User: The target is the HicB-like antitoxin of toxin-antitoxin system domain-containing protein from Secundilactobacillus.

Target sequence: MQRVVYPAIFDPTAVINHIQVTVPDVPSVKVLGTNNADAVSKASDAIGKALAKTTEVPVPSAPFELTVEAGQSINFIVLDLDEYRESAN

Starting antibody Fv, with heavy (HC) and light (LC) chains each numbered sequentially: VH: EVQLQQSGAELARPGASVKLSCKASGYTFTKLLMQWVKQRPGQGLEWIGAIKPSTGLTRYIQNFKGKATLTADKSSSTAYMQLSSLASEDSAVYYCARNDYYYSPMSMAYWGQGTSVTVSS VL: DIVMTQSPASLSMAIGEKVTIRCITSTDVQGILNWYQQKPGEPPKLLISEFGERAPGVPSRFSSSGYGTDFVFTIENMLSEDVADYYCLQHGSDPLTFGGGTKLEIK

Structure prediction before any mutation:
Amino acid sequence: MQRVVYPAIFDPTAVINHIQVTVPDVPSVKVLGTNNADAVSKASDAIGKALAKTTEVPVPSAPFELTVEAGQSINFIVLDLDEYRESAN
Amino acid sequence: EVQLQQSGAELARPGASVKLSCKASGYTFTKLLMQWVKQRPGQGLEWIGAIKPSTGLTRYIQNFKGKATLTADKSSSTAYMQLSSLASEDSAVYYCARNDYYYSPMSMAYWGQGTSVTVSS
Amino acid sequence: DIVMTQSPASLSMAIGEKVTIRCITSTDVQGILNWYQQKPGEPPKLLISEFGERAPGVPSRFSSSGYGTDFVFTIENMLSEDVADYYCLQHGSDPLTFGGGTKLEIK
Repeated sequence: MQRVVYPAIFDPTAVINHIQVTVPDVPSVKVLGTNNADAVSKASDAIGKALAKTTEVPVPSAPFELTVEAGQSINFIVLDLDEYRESAN
Repeated sequence: EVQLQQSGAELARPGASVKLSCKASGYTFTKLLMQWVKQRPGQGLEWIGAIKPSTGLTRYIQNFKGKATLTADKSSSTAYMQLSSLASEDSAVYYCARNDYYYSPMSMAYWGQGTSVTVSS
Repeated sequence: DIVMTQSPASLSMAIGEKVTIRCITSTDVQGILNWYQQKPGEPPKLLISEFGERAPGVPSRFSSSGYGTDFVFTIENMLSEDVADYYCLQHGSDPLTFGGGTKLEIK
């Protein structure tokens, strides 16, 4: 099991009735959730798919290294990367 | 093997300054934060702050702003903490610590052995 | 600032018994809470990382559960080598904050 944890920026102001999630350490990840749980689930899935074929994963940033604008918050996304490596063929 | 080798014990008078060092080896020094923790005799652990060696970006808790100054020398893979205007409450063991490479952004997986600072009048 | 309440402050247990230590945070820290062990004269050692993940090489008798504000650290089958001070640390909210510690002794 390869567990990875990344900070993600949650922005409820970017798209009406949605929470936009970006992951600075995995820049290809940008998802929209309809609530916090959905946003977390979609972000986790996107990170897993983005990193599934990599052998070396990005070093996660500490929260104070991130630029967080008014209305945004930081949440941590945890996932088992091995689950995505198996399903990615 | 990751190692954090801290400088030796310090004996100082009130009002003086000391500069503690933490020499890192076994990993790429600039990739990971270096964190600092204080422990007074018979007391618990207190987080002081962190530095990102590649950028020099620092974070301190409020109680240590103006008391502690964190720096890093990339060429020697050494982090420093200067404590200024020493007082009796600064007598403690000071640890440097580094996170695990890819498990956690801020967990302290590797620790130095600590540097004892004694402030006596 | 986050208030961290770690209990009990001290605990005496017999070998083979179950140890339970609690850490309560004043603010939701999600799963971003660690547990450290410190033996006399040594630096702290990371036992449990975020989301209850055991650090490499840590025996399975050590575990933690909880999410948000209420966390429990457990040692199944206390051994003499488990005599130490234990600390929780949250870093889900700024600033990073340690619990007050728990001194674990053998009865």

Expert: All structures and binding effects discussed here are computed, not measured.

User: True or false: with HC L57V and LC Q30L, the binder is predicted to bind less well than the starting design.

Expert: True, predicted binding is weaker. HC Leu57 lies against target Phe64 and Glu65, while the shorter valine reaches only Phe64. LC Gln30 grazes target Ile74, Asn75 and Phe76, and leucine grazes only Phe76. Either loss could be responsible. The starting sequence remains the working design.

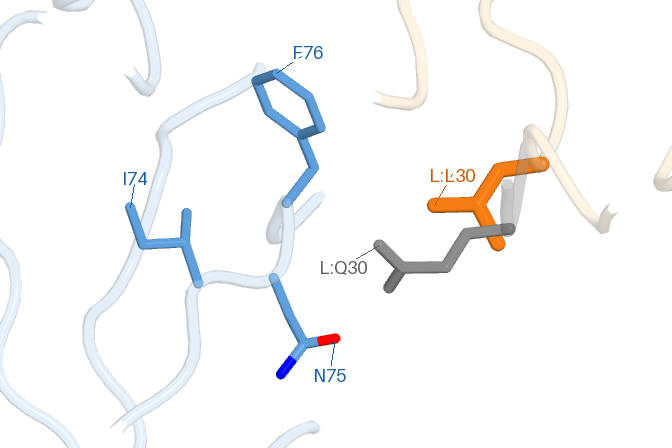
LC Q30L beside target Ile74, Asn75 and Phe76, with the old side chain gray, the new one orange and target residues blue. These views use one predicted model apiece and draw its polar contacts as dashes; the text counts only contacts that most of the models share.

User: Following HC P105A and LC D94V, how does the candidate compare with the working design?

Expert: It is predicted to bind better, and both edits are kept. HC Pro105 rests on target Pro60, whereas alanine sits against Ser61 and Ala62. LC Asp94 has no stable contact, but valine meets target Phe64, a suitable partner for a nonpolar side chain. LC Gln30 also gains a hydrogen bond to the target Ile74 backbone, though HC Ala50 loses target Phe64. The two edits' contributions cannot be separated.

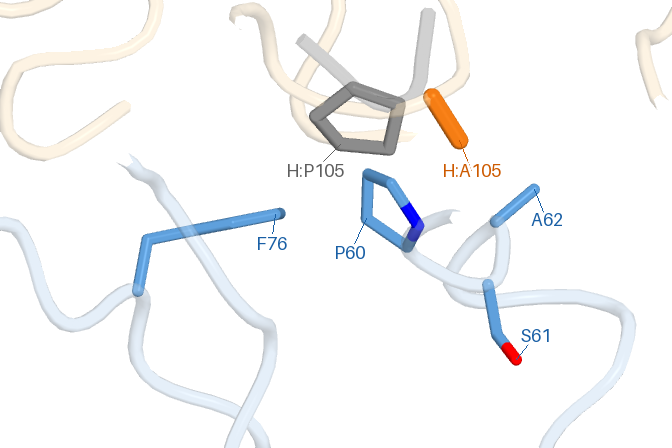
HC P105A with target Pro60, Ser61, Ala62 and Phe76.

User: Say whether HC L33F hurts or helps binding.

Expert: It helps in the prediction and joins the working design. Leucine at this CDR-H1 position touches only target Phe64, while phenylalanine extends to Ala62 and Glu65 as well. The broader ring probably covers this patch more fully.

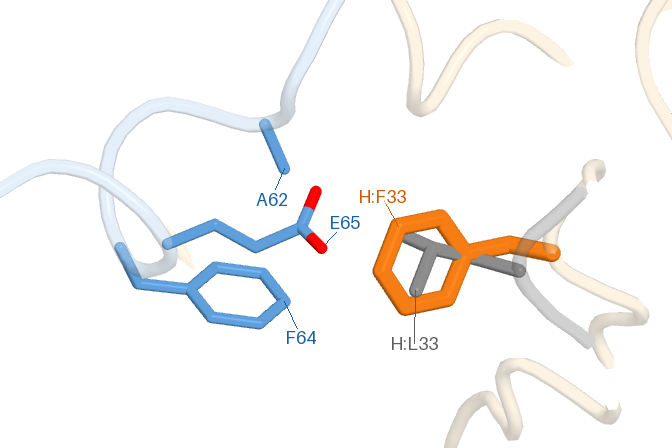
HC L33F with target Ala62, Phe64 and Glu65.

User: Estimate whether LC Q30N improves, impairs or maintains binding.

Expert: It likely impairs binding, so glutamine stays. In the working design, LC Gln30 hydrogen-bonds to the backbone of target Ile74 and Phe76 and leans on Asn75. Asparagine only brushes these residues. It has the same amide but is one carbon shorter, which suggests that reach matters along this strand.

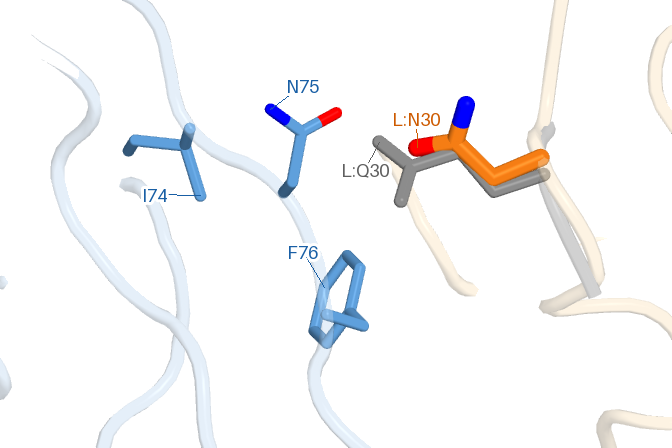
LC Q30N with target Ile74, Asn75 and Phe76.

User: How do HC Y102N and HC M106L alter recognition of the target?

Expert: Predicted recognition is about unchanged, and neither edit is kept. HC Leu106 preserves methionine's contacts with target Ala62 and Phe64. HC Asn102 gives up tyrosine's packing on target Gln2 and Val57, merely skimming Gln2, Arg3 and Val5. The salt bridge from LC Glu53 to target Arg3 also disappears. The contacts do not explain why these losses cost so little.

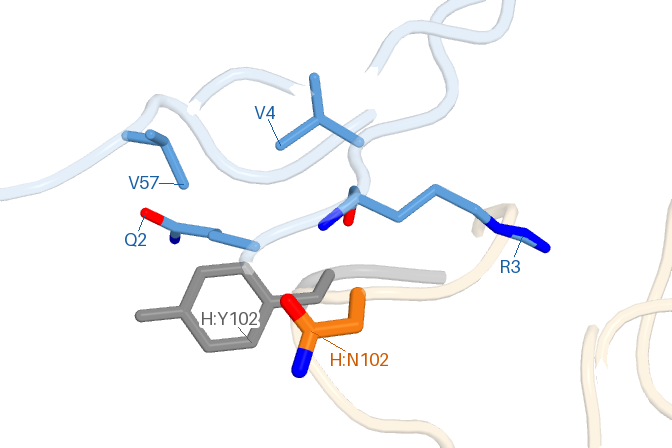
HC Y102N with target Gln2, Arg3, Val4 and Val57.

User: True or false: with HC Y103R and LC F51Y, the candidate no longer binds as well as the working design.

Expert: False; it is predicted to bind about as well, and the working design stands. HC Tyr103 hardly reaches target Pro60, while arginine contacts Gln2 and hydrogen-bonds to the Arg3 backbone. LC Tyr51 keeps phenylalanine's contact with target Val78, trades Phe76 for Val5 and adds a backbone hydrogen bond to Arg3. These gains may be offset elsewhere, as LC Gln30 loses its bond to target Ile74 and LC Glu50 leaves target Val5.

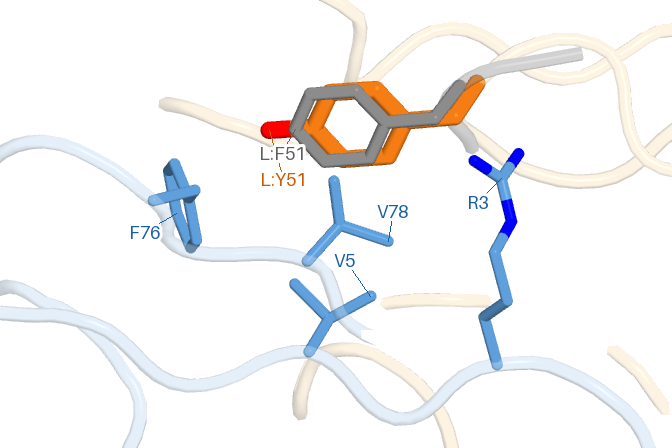
LC F51Y with target Arg3, Val5, Phe76 and Val78.

User: Following HC L32Y and HC Y102L, how does binding compare?

Expert: It is predicted to be worse, so both are dropped. HC Tyr32 settles against target Val59, which leucine only grazes. HC Leu102, however, keeps target Gln2 and loses Val57, and HC Leu57 slips off target Glu65. Losing Val57 is not a full explanation, since the comparable candidate with HC Asn102 lacks it too.

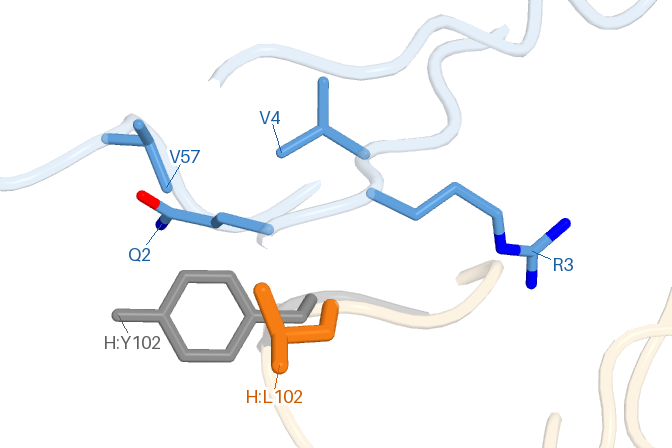
HC Y102L with target Gln2, Arg3, Val4 and Val57.

User: Do HC Y102V and HC S104T hurt or help?

Expert: They hurt predicted binding and are set aside. HC Val102 loses tyrosine's hold on target Gln2 and Val57 and just brushes Arg3 and Val5. HC Thr104 keeps serine's contact with target Val5 and adds Phe76. Either the lost packing or a poorer fit of the branched side chains could outweigh that addition.

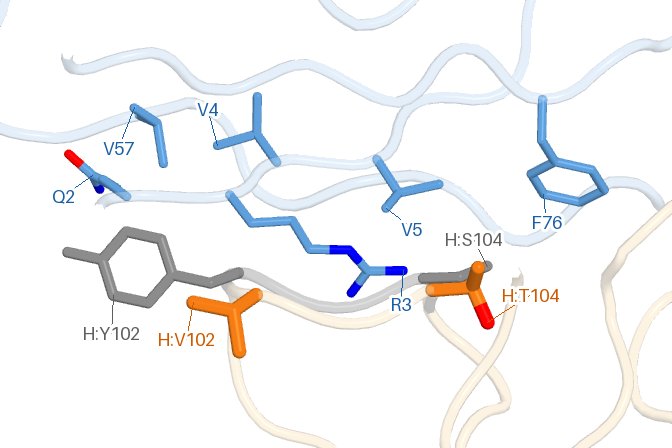
HC Y102V and HC S104T with target Gln2, Arg3, Val4, Val5, Val57 and Phe76.

User: Would HC Y101S with LC E50N improve, impair or maintain binding?

Expert: The pair is expected to impair it severely and is discarded. HC Tyr101 lies on target Val57, whereas the small, polar serine only skims Val59 and Pro60. LC Glu50 rests on target Val5, but asparagine makes only glancing contact with Arg3 and Val5. LC Glu53 also loses its salt bridge to target Arg3. Weaker packing on both valine-rich patches is a plausible cause.

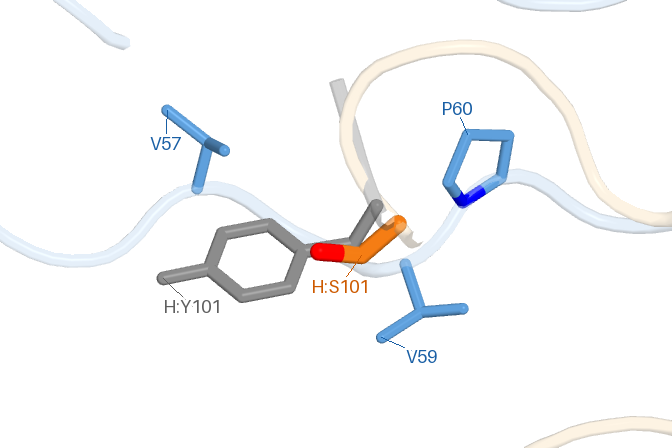
HC Y101S with target Val57, Val59 and Pro60.

User: How does LC E53D alter recognition?

Expert: Modelled recognition is essentially unchanged, and glutamate stays. Like glutamate, aspartate lies against target Arg3 and forms a salt bridge with it. The long, flexible arginine can probably accommodate either acid.

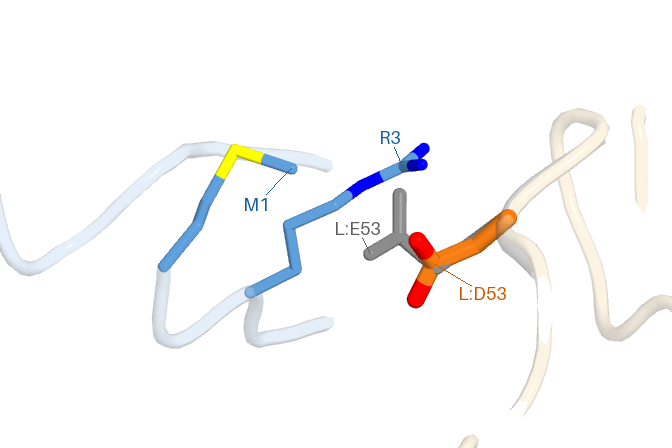
LC E53D with target Met1 and Arg3.

User: True or false: HC F33K with LC E53W leaves the candidate binding less well than the working design.

Expert: True, it is predicted to bind far less well, and neither is kept. HC Lys33 still touches target Phe64 and Glu65, gaining a salt bridge to Glu65 and a hydrogen bond to the Pro60 backbone, but it loses Ala62. LC Trp53 lies against target Met1 and Arg3 without the salt bridge. HC Lys31 also leaves target Val59. The new polar bonds may not repay the loss of the HC Phe33 ring and the acid, though the blame cannot be divided.

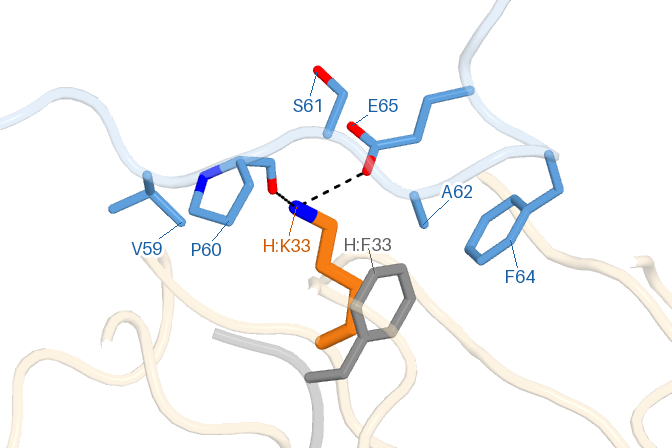
HC F33K with target Val59, Pro60, Ser61, Ala62, Phe64 and Glu65.

User: Following HC F29S and HC Y101P, where does the candidate stand?

Expert: It is predicted to bind better and becomes the working design. HC Phe29 has no stable target contact, and serine only grazes target Val59. HC Pro101 sits on target Val59, where tyrosine sits on Val57. Nearby, HC Leu32 settles onto target Val59, HC Tyr102 gains target Val4, and LC Phe51 forms a backbone hydrogen bond to target Arg3. Proline may hold CDR-H3 in a shape that suits its neighbours.

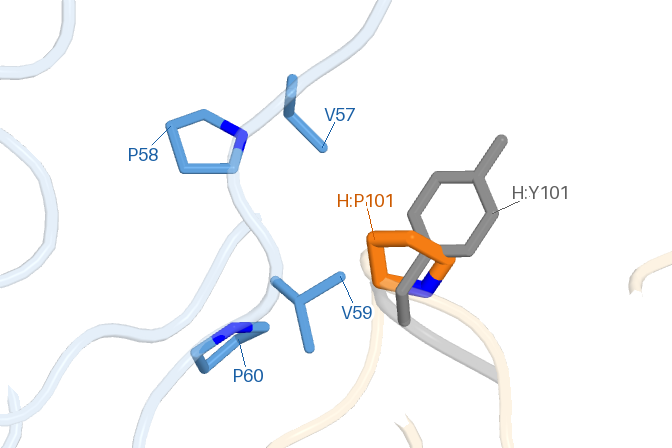
HC Y101P with target Val57, Pro58, Val59 and Pro60.

User: Say whether HC F33N and HC K52Y hurt or help.

Expert: They hurt predicted binding greatly and are dropped. HC Asn33 makes no lasting contact, abandoning target Ala62, Phe64 and Glu65. HC Tyr52 touches target Phe64 and Glu65, but replaces lysine's salt bridge to Glu65 with a hydrogen bond. Losing both the ring at HC position 33 and the charge pairing probably undermines this patch.

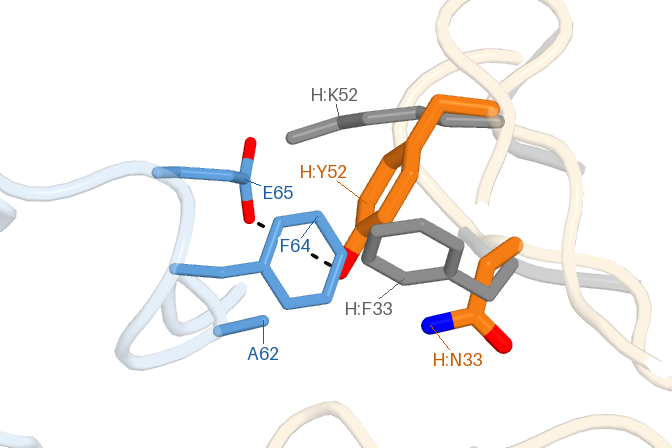
HC K52Y and HC F33N with target Ala62, Phe64 and Glu65.

User: Estimate the effect of HC S104T and LC F51L on binding.

Expert: They likely impair it, so the working design is unchanged. HC Thr104 again adds target Phe76 to Val5. LC Leu51 keeps only target Val78, losing phenylalanine's contacts with Val5 and Phe76 and the backbone bond to Arg3. Leucine may be too small for this strand surface, although threonine appears in both this and an earlier weaker candidate and could share the blame.

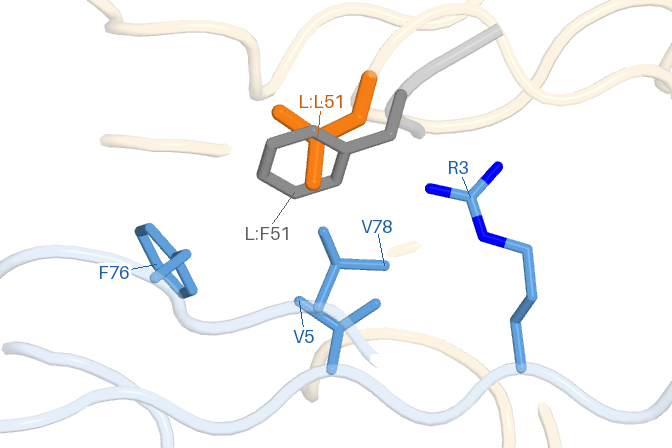
LC F51L with target Arg3, Val5, Phe76 and Val78.

User: How do HC A105M and LC E53V alter recognition?

Expert: Predicted recognition worsens, and neither is carried forward. HC Met105 adds target Pro60 to alanine's Ser61 and Ala62, but HC Leu32 loses target Val59 and HC Phe33 loses target Ala62, hinting at crowding. LC Val53 touches target Arg3 but cannot form a salt bridge. LC Glu50 takes over that pairing, while LC Phe51 loses its backbone bond to the arginine. Either rearrangement could be the cause.

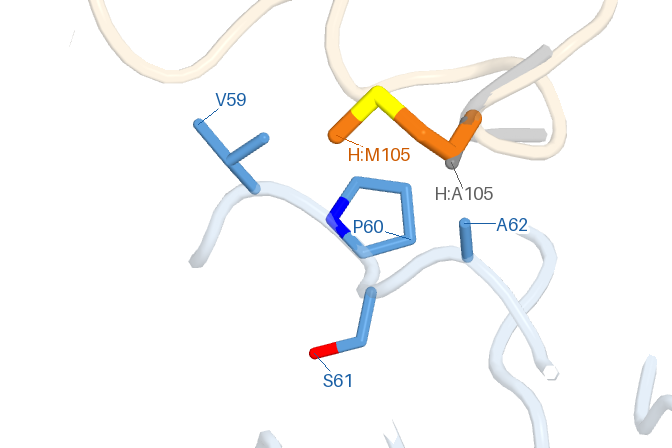
HC A105M with target Val59, Pro60, Ser61 and Ala62.

User: True or false: with HC P101Y, the binder no longer binds as well as the working design.

Expert: True, predicted binding falls, and proline stays. Tyrosine keeps target Val59 and adds Val57, but HC Tyr102 loses target Val4 and Val57, and LC Phe51 loses its backbone bond to target Arg3. Because HC Ser29 remains, this reversal shows that proline itself contributes, probably by positioning the loop.

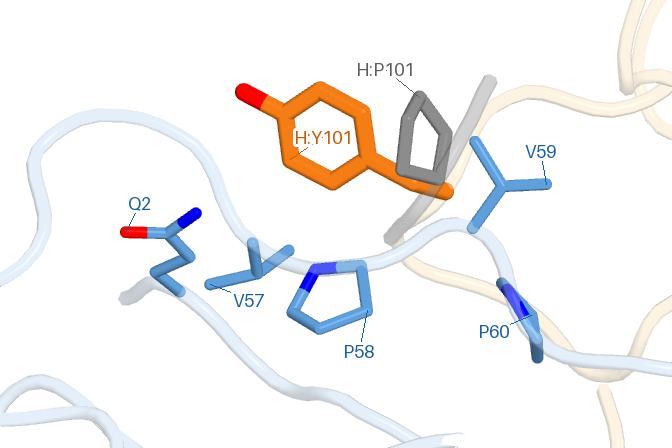
HC P101Y with target Gln2, Val57, Pro58, Val59 and Pro60.

User: Which design is best overall?

Expert: The working design carrying HC F29S, L33F, Y101P and P105A with LC D94V. It is predicted to bind far better than the start, with a confidently modelled interface.

Its sequence is: VH: EVQLQQSGAELARPGASVKLSCKASGYTSTKLFMQWVKQRPGQGLEWIGAIKPSTGLTRYIQNFKGKATLTADKSSSTAYMQLSSLASEDSAVYYCARNDPYYSAMSMAYWGQGTSVTVSS VL: DIVMTQSPASLSMAIGEKVTIRCITSTDVQGILNWYQQKPGEPPKLLISEFGERAPGVPSRFSSSGYGTDFVFTIENMLSEDVADYYCLQHGSVPLTFGGGTKLEIK

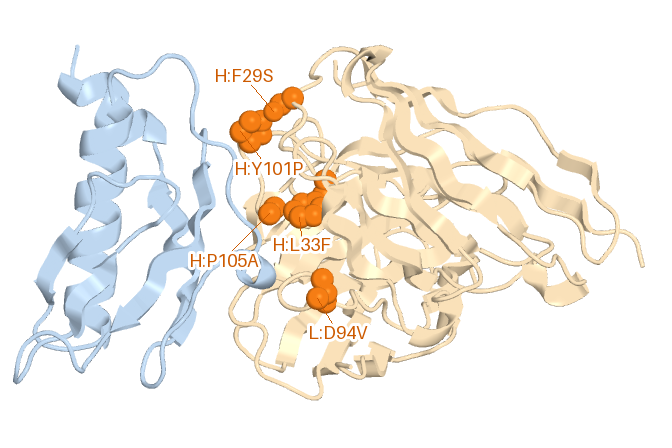
The whole final complex, with the target pale blue, the binder pale orange and side chains that differ from the start as orange spheres.

User: What does this target want from a binder?

Expert: The predictions favor nonpolar cover around target Ala62 and Phe64, from an aromatic HC Phe33 supported by HC Leu57, HC Met106 and LC Val94, with HC Lys52 pairing with target Glu65. Along the target loop from Val57 to Ala62, they favor HC Pro101 and a small HC Ala105. HC Tyr102 spans target Gln2, Val4 and Val57, although one candidate does comparably without it.

On the target's strands, they favor an aromatic ring at LC position 51 over Val5 and Val78, and LC Gln30, long enough to reach the Ile74 and Phe76 backbone. Either acid at LC position 53 suits target Arg3.

They disfavor shortening LC Gln30 and restoring tyrosine at HC position 101. The steepest predicted losses come with lysine or asparagine at HC position 33, or serine at HC position 101, though each is paired with another edit. Extra contacts from one side chain are a poor guide when its neighbours lose theirs.